Scientist: A tryptophan set in a strand is the landmark of the site on our target, a phage head-tail adapter protein from an unclassified Sphingobium.

The target sequence, possibly just one domain, is: MSFEPDELDAIHAEFAEPITYTGAGLTAEPITAIPSETDAGAFLGPGKTAKRMTFEIRIVDLPGRPRKGDRIVHETGNWTVIEPDRHRSIDAWILTVEESAP

The starting design, a helical minibinder of 77 residues, is: SNELQDKLERFARVLEFTEVSEELKRRTKAQLEKLARTGNIEELERFLKKNFKDASERDKYFVDIMIRVLKRELANQ

The predicted pose of the binder on its target:
């Protein structure tokens, strides 16, 4: 019921975008993440106006555990991690974020 | 657009990692091609919801990521 590691690498390579990550042992480190905009209760699809942003990062790309307060810079803006979730089936962290205040 | 078509081709490649039947893969690729011609994301979503309803958690993850990336790309058009 899980992808093989090289399948996960291939999926990440197809859809991940550059970010800069601060936290988990990194300081403004360029890595890659799959960004997603989700609504509360999003599933296969319907958008709602209450937006949540998540970043999916391969576990192997972070030397430590992500925590609330970690920072992400992406082309969509500056983001602060509010909830890190580990997802074993895809060998990744899914990080719920909020827009960083100036 | 070229960015949408590029994303669709990437999804077609990754679709080969799913465990669904070759027939469903072929039908899904046809739906991606139709999205490229029509822009009708709602039709694609209905197709995926119906045909992946009982798919493994792994294949549902693939479908979810496909939809999210395509919606973001279409919003950028």
């Amino acid at each position: 019921m899980s992808f093989e590691p090289d399948e996960l690498d291939a999926i990440h390579a197809e859809f991940a975008e550059p970010i800069t990550y601060t936290g988990a042992g990194l300081t403004a480190e360029p890595i890659t993440a799959i960004p997603s905009e989700t609504d509360a209760g999003a599933f296969l699809g319907p958008g709602k106006t209450a937006k949540r942003m998540t970043f999916e990062i391969r576990i192997v790309d972070l030397p430590g555990r992500p925590r609330k307060g970690d920072r992400i810079v992406h082309e969509t803006g500056n983001w602060t991690v509010i909830e890190p979730d580990r997802h074993r089936s895809i060998d990744a962290w899914i990080l719920t974020v909020e827009e960083s205040a100036p | 657009s070229n960015e949408l078509q590029d994303k669709l081709e990437r999804f077609a490649r990754v679709l080969e990692f799913t465990e669904v039947s070759e027939e469903l893969k072929r039908r899904t690729k046809a739906q991606l091609e139709k999205l490229a011609r029509t822009g009708n994301i709602e039709e694609l979503e209905r197709f995926l919801k119906k045909n992946f309803k009982d798919a493994s958690e792994r294949d549902k993850y693939f479908v979810d990521i496909m939809i999210r990336v395509l919606k973001r790309e279409l919003a950028n058009q």

Colleague: Every structure and outcome here is a model's prediction, plausible but untested by experiment.

Scientist: Does E45Q, in the binder's third helix, make the association less stable?

Colleague: No, predicted stability is about the same. The replacement removes a negative charge, but the model cannot place the binder reliably with either residue, so there are no contacts to compare. The starting design remains the running best.

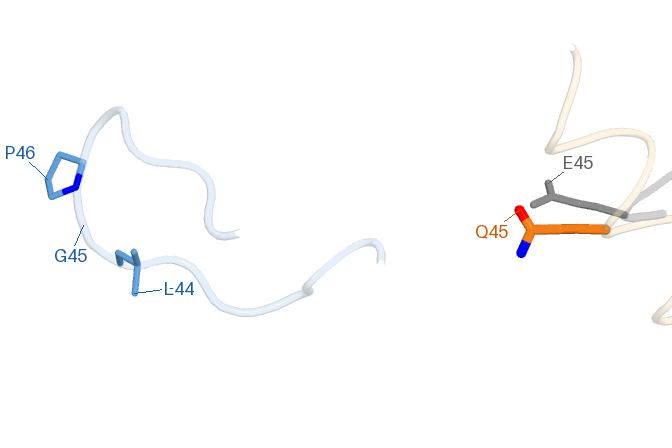
E45Q near target Leu44, Gly45 and Pro46, with the old side chain gray, the new one orange and target residues blue. The close-ups each come from a single predicted structure, whose polar contacts are dashed; the text goes by what most predictions agree on, which may be fewer bonds.

Scientist: Does F11Y/L48Y/I67L, in the first, third and fourth helices, make the binder stick better?

Colleague: No, predicted binding stays roughly where it was. Two tyrosines and a reshaped aliphatic side chain still leave the binder without a definite placement, and none is kept.

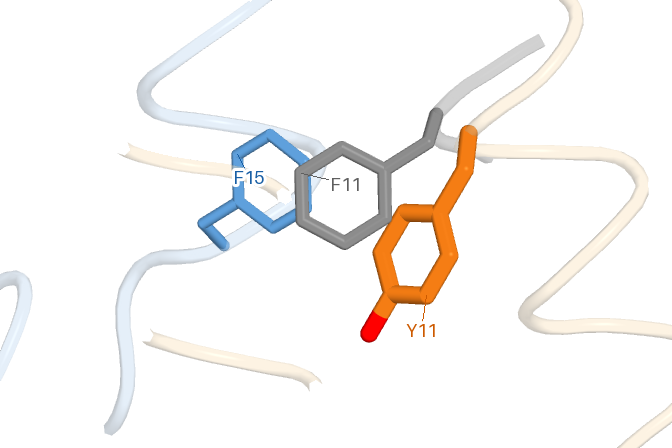
F11Y beside target Phe15.

Scientist: Does the R72F variant, in the fourth helix, bind less or more avidly than the running best?

Colleague: More avidly, the model predicts, and it becomes the running best. The binder now has a credible pose, with its Phe72 against target Pro35, Ser36, Met53, His74, Thr76 and the landmark tryptophan, Trp79. That pocket offers rings and a methionine, which probably suit a flat, nonpolar side chain better than a charged arginine.

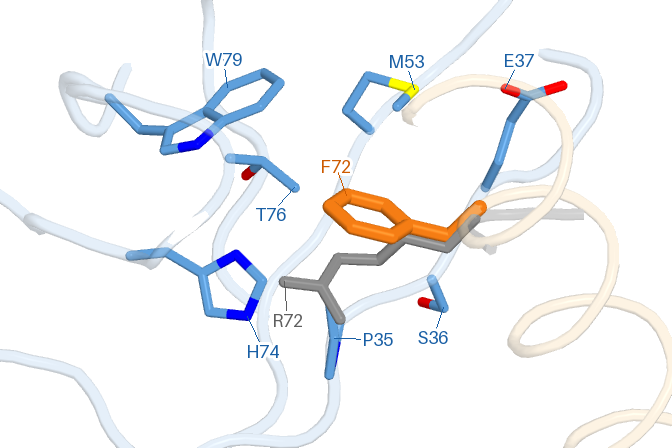
R72F, with the old binder laid onto the new pose, among target Pro35, Ser36, Met53, His74, Thr76 and Trp79.

Scientist: Is E73L, next door, a gain or a loss for binding?

Colleague: Seemingly a gain in the model, and it is carried forward. Binder Glu73 lies near target Glu17, whereas the leucine makes no lasting target contact, so the likely benefit is relief from charge repulsion. Elsewhere, binder Arg10 comes to rest on target Glu14, and binder Tyr61 leaves target Ile11.

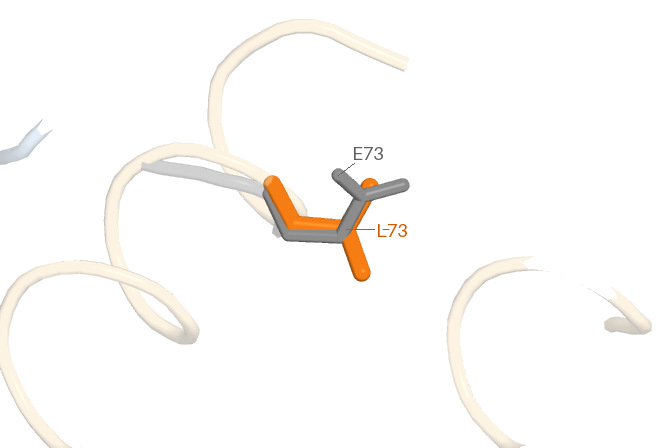
E73L, with no target residue close enough to be drawn.

Scientist: Does F17W/R68K/F72Y, in the first and fourth helices, make the association less stable?

Colleague: Yes, it is predicted to be far less stable. Binder Trp17 touches target Ala10, as the phenylalanine does. Binder Arg68 lies along target Ser36, Glu37 and Thr38, with a backbone-to-backbone hydrogen bond to Glu37 and a salt bridge to Glu56; lysine retains only Ser36. Binder Tyr72 hydrogen-bonds to target Glu17 but loses Phe55 and Trp79. Either loss could matter, and the variant does not separate them.

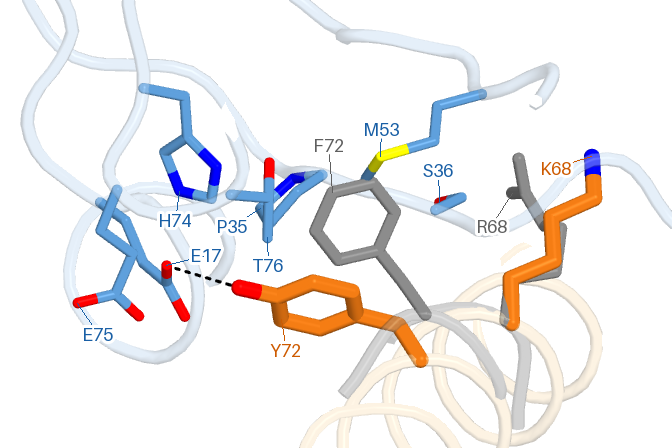
F72Y and R68K near target Glu17, Pro35, Ser36, Met53, His74 and Thr76.

Scientist: Does R10I/E57A, in the same two helices, make the binder stick better?

Colleague: No, predicted binding is worse. Isoleucine keeps binder Arg10's contact with target Glu14 and Phe15, but cannot form its salt bridge to Glu14 or its hydrogen bond to that residue's backbone. Binder Ala57 settles on target Met1, which the glutamate only grazes. The lost polar bonds are the likelier cause.

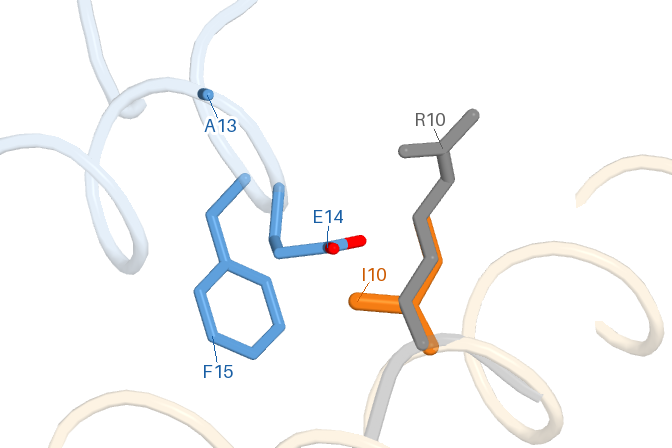
R10I beside target Ala13, Glu14 and Phe15.

Scientist: Does the E3L/E57Q variant bind less or more avidly?

Colleague: About equally avidly, by prediction, so the running best stands. Leucine removes a first-helix charge near target Glu17 and Glu75, and only brushes Glu75. Binder Gln57 rests on target Met1. Both look helpful on paper, so the contacts do not explain the tie.

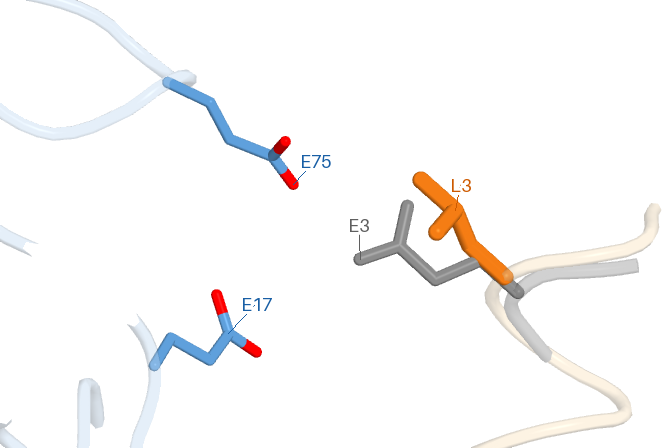
E3L near target Glu17 and Glu75.

Scientist: Is K7I/F72L a gain or a loss?

Colleague: Seemingly a large loss: the model no longer finds a dependable pose. Isoleucine cannot replace the salt bridge from Lys7, in the binder's first helix, to target Glu17. Leucine is nonpolar but lacks the broad face that binder Phe72 presents to its pocket. The blame could lie with either.

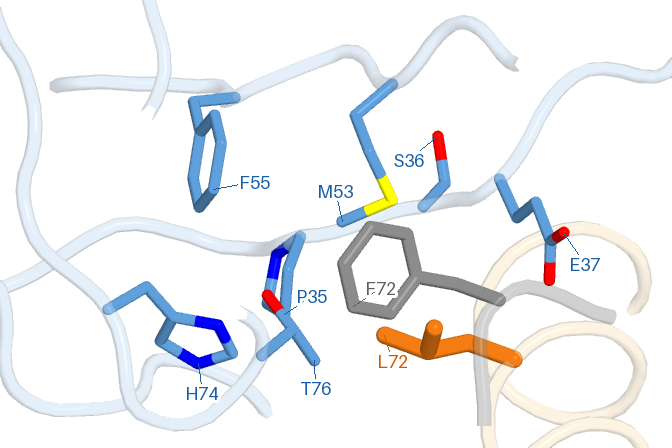
F72L among target Pro35, Ser36, Met53, Phe55, His74 and Thr76.

Scientist: Does R68I make the association less stable?

Colleague: Yes, far less stable in the prediction, with no reliable placement left. This single replacement shows that binder Arg68 matters in its own right. A short, branched side chain cannot reach and pair with target Glu56, and may also disturb the backbone hydrogen bond to Glu37.

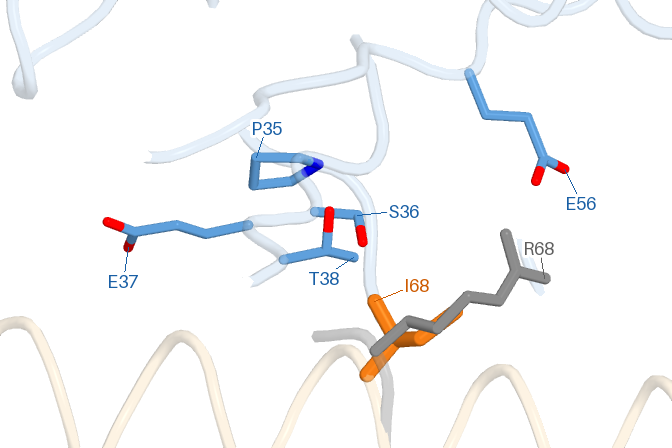
R68I beside target Ser36, Glu37, Thr38 and Glu56.

Scientist: Does E57K/R58K/F72R, all in the fourth helix, make the binder stick better?

Colleague: No, predicted binding is much worse, and the pose becomes uncertain. In the running best, binder Glu57 skims target Met1, while binder Arg58 lies on target Phe3 and pairs with Glu7. Lysine at 58 preserves the charge, so I suspect position 72, where arginine also accompanies an undefined pose in the starting design.

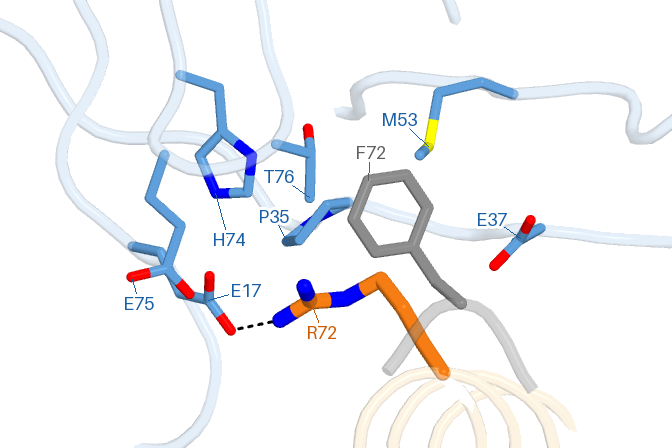
F72R near target Pro35, Met53, His74 and Thr76.

Scientist: Does the Y61K variant, in that same helix, bind less or more avidly?

Colleague: Far less avidly, according to the model, which cannot settle on a pose. Binder Tyr61 lies against target Phe3 and Ile90. A slender, charged lysine is probably a poor substitute for a ring on that greasy patch.

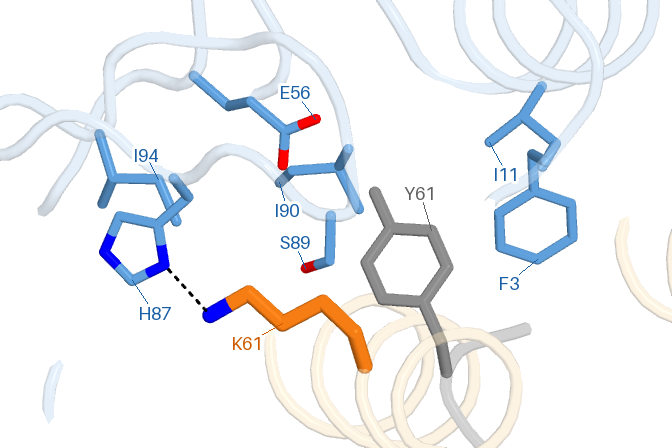
Y61K near target Phe3, Ile11, Glu56 and Ile90.

Scientist: Is K7H/A75G, in the first and fourth helices, a gain or a loss?

Colleague: Seemingly a loss in predicted binding. Binder His7 touches target Phe15 instead of pairing with Glu17, and binder Arg10 loses its salt bridge to target Glu14. Binder Ala75 only brushes target Glu37 and Met53, and glycine retains just the former. Weaker charge pairing could be responsible, as could glycine loosening the helix.

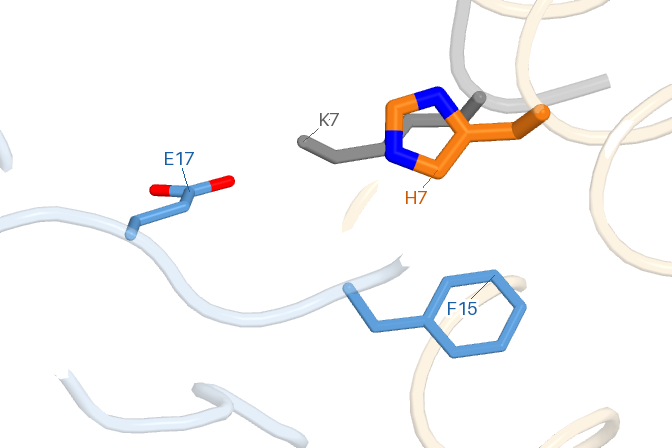
K7H beside target Phe15 and Glu17.

Scientist: Does R68T make the association less stable?

Colleague: Yes, predicted stability falls sharply and the binder has no trustworthy placement. Threonine is polar, yet it fares like isoleucine. Both are short, uncharged and branched near the backbone, which suggests that the target's Ser36 to Thr38 stretch favors arginine's reach and charge.

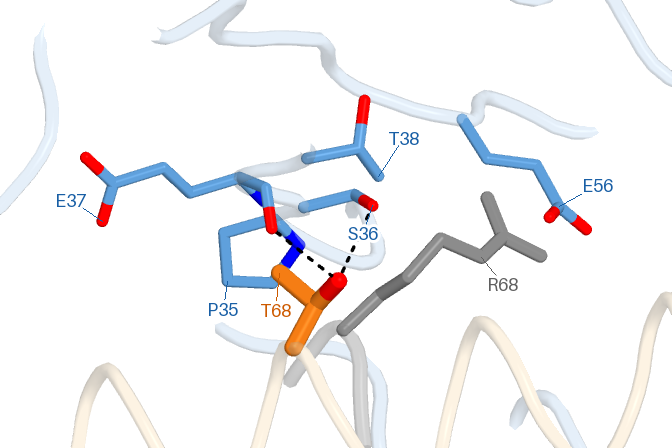
R68T beside target Ser36, Glu37, Thr38 and Glu56.

Scientist: Does E57D/N76R, both in the fourth helix, make the binder stick better?

Colleague: No, predicted binding is much worse. Binder Asp57 rests on target Met1, a modest change. Binder Asn76 touches target Thr76 and Trp79, but arginine keeps only Thr76. Binder Phe72 also loses Trp79, and binder Met66 and Val69 leave target Phe15. A bulky residue at the pocket's rim may unseat the helix, though the aspartate could contribute.

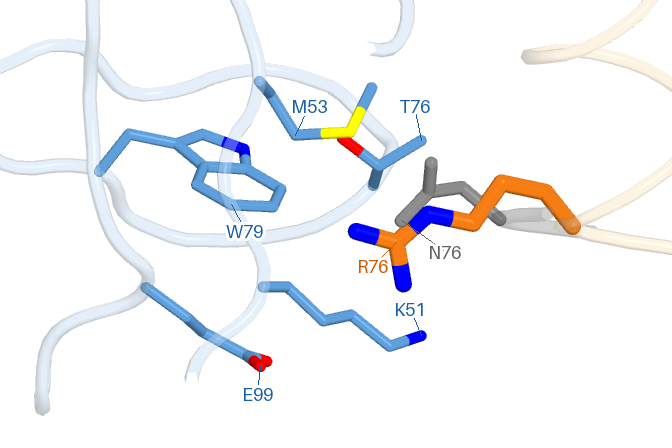
N76R near target Met53, Thr76 and Trp79.

Scientist: Does the F11S/R58K/V69Y variant, in the first and fourth helices, bind less or more avidly?

Colleague: More avidly, by prediction, and all three replacements enter the running best. Binder Ser11 sits against target Phe15, which the larger phenylalanine hardly reaches. Binder Lys58 keeps arginine's contacts with target Phe3 and Glu7, salt bridge included, and adds a hydrogen bond to the backbone of Ser2.

Binder Tyr69 extends valine's contact with target Phe15 to Pro35 and Glu17, hydrogen-bonding to the latter. Binder Tyr61 and Ile65 also gain target Ile11 and Phe15, respectively, though binder Arg10 loses its salt bridge. The fit may be snugger, but no single replacement can claim the credit.

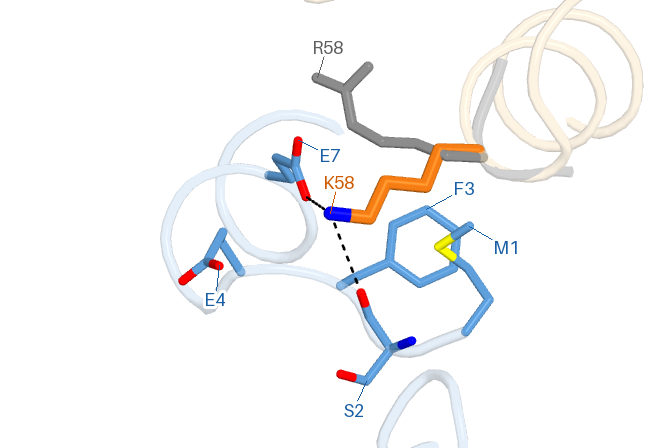
R58K near target Met1, Ser2, Phe3 and Glu7.

Scientist: Is V14I/Y61H/F72Y, in those same helices, a gain or a loss?

Colleague: Seemingly a large loss, and the modelled pose shifts. Binder Val14 contacts target Glu14 and Phe15, while isoleucine moves to Ala10 and Ile11. Binder His61 keeps target Phe3 and Ile90 but loses tyrosine's contact with Ile11 and its hydrogen bond to Glu56. Binder Tyr72 again bonds to target Glu17 and gives up Trp79. Its hydroxyl may draw the ring out of position, but tyrosine is never tried there alone.

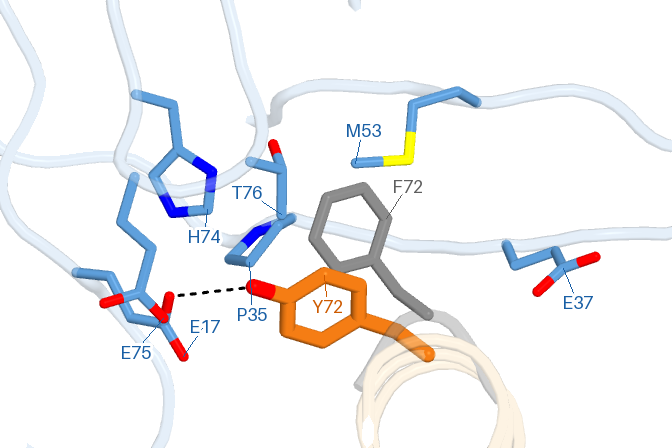
F72Y near target Glu17, Pro35, Met53, His74 and Thr76.

Scientist: Does K7E/K58M make the association less stable?

Colleague: Yes, the computed association is far less stable. Binder Glu7 touches target Phe15 and forfeits lysine's salt bridge to Glu17. Binder Met58 still lies on target Phe3 and Glu7, but without the salt bridge or the hydrogen bond to Ser2. Packing alone apparently cannot make up for two lost positive charges and an added negative one on this acidic surface.

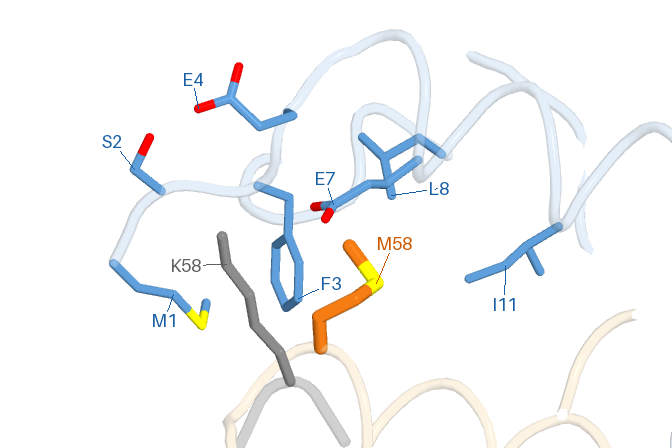
K58M near target Ser2, Phe3, Glu7 and Ile11.

Scientist: Does V14A make the binder stick better?

Colleague: No, predicted binding is much worse, and the placement becomes unreliable. Trimming binder Val14 to alanine probably leaves a gap against target Glu14 and Phe15. Since the isoleucine variant also does badly, albeit with other replacements, valine may be close to the size this spot accommodates.

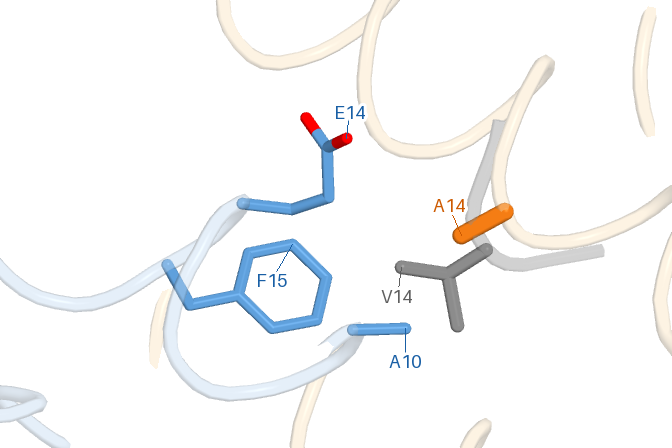
V14A, with the variant laid onto the earlier design's pose, near target Ala10, Glu14 and Phe15.

Scientist: Does the F17L/Y69V variant, in the first and fourth helices, bind less or more avidly?

Colleague: Far more avidly, the model predicts, and both replacements are kept. Binder Phe17 rests on target Glu7 and Ala10, whereas leucine just skims Ala10 and Ile11. Restoring binder Val69 gives up target Glu17 and Pro35, leaving only Phe15. Meanwhile, binder Arg10 regains its salt bridge to target Glu14, and binder Val14 reaches target Ile11.

Smaller side chains may let the helices seat better, but other contacts are lost too, and the contacts do not fully explain so large a gain. Nor can the two replacements be separated.

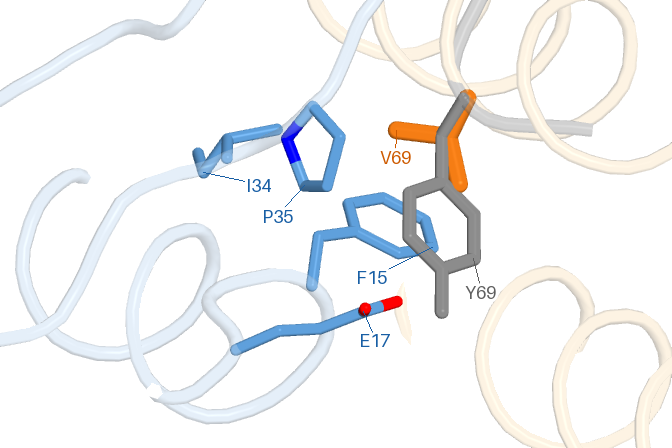
Y69V near target Phe15, Glu17, Ile34 and Pro35.

Scientist: Which design is best overall?

Colleague: That one, which differs from the start by F11S/F17L/R58K/R72F/E73L. Its predicted binding is far better, and its interface is modelled with confidence.

Its sequence is: SNELQDKLERSARVLELTEVSEELKRRTKAQLEKLARTGNIEELERFLKKNFKDASEKDKYFVDIMIRVLKFLLANQ

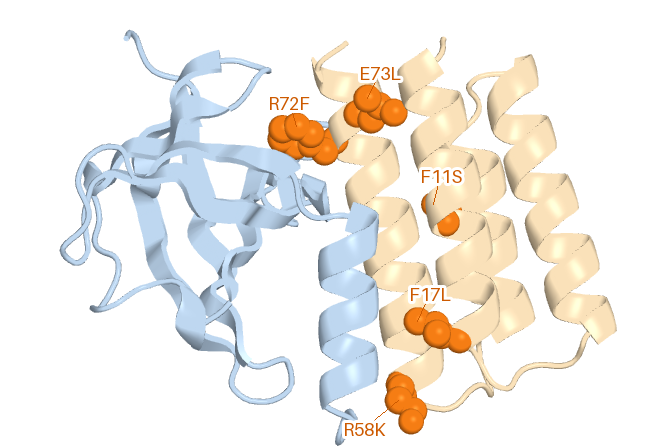
The whole final complex, with the target pale blue, the binder pale orange and side chains that differ from the start as orange spheres.

Scientist: What does this target want from a binder?

Colleague: The predictions favor a nonpolar core bordered by positive charge. On the binder's fourth helix, Phe72 fills the pocket lined by target Pro35, Met53, Phe55, His74 and Trp79. Binder Arg68 follows target Ser36 to Thr38 and bonds to the Glu37 backbone, although its Glu56 salt bridge is absent from the final model. An aromatic ring at binder position 61 covers target Phe3 and Ile90. Binder Phe62, Ile65, Val69 and Val14 together cover target Phe3, Ile11 and Phe15.

Around that core, the model favors binder Lys7 opposite target Glu17, binder Arg10 and Arg13 opposite target Glu14, and binder Lys58 opposite target Glu7. It disfavors glutamate at binder position 73, short branched residues at 68, lysine at 61, alanine at 14 and arginine at 72. On less direct evidence, it also argues against tyrosine or leucine at 72, arginine at 76, removing those salt bridges, and bulky rings at 17 and 69 together.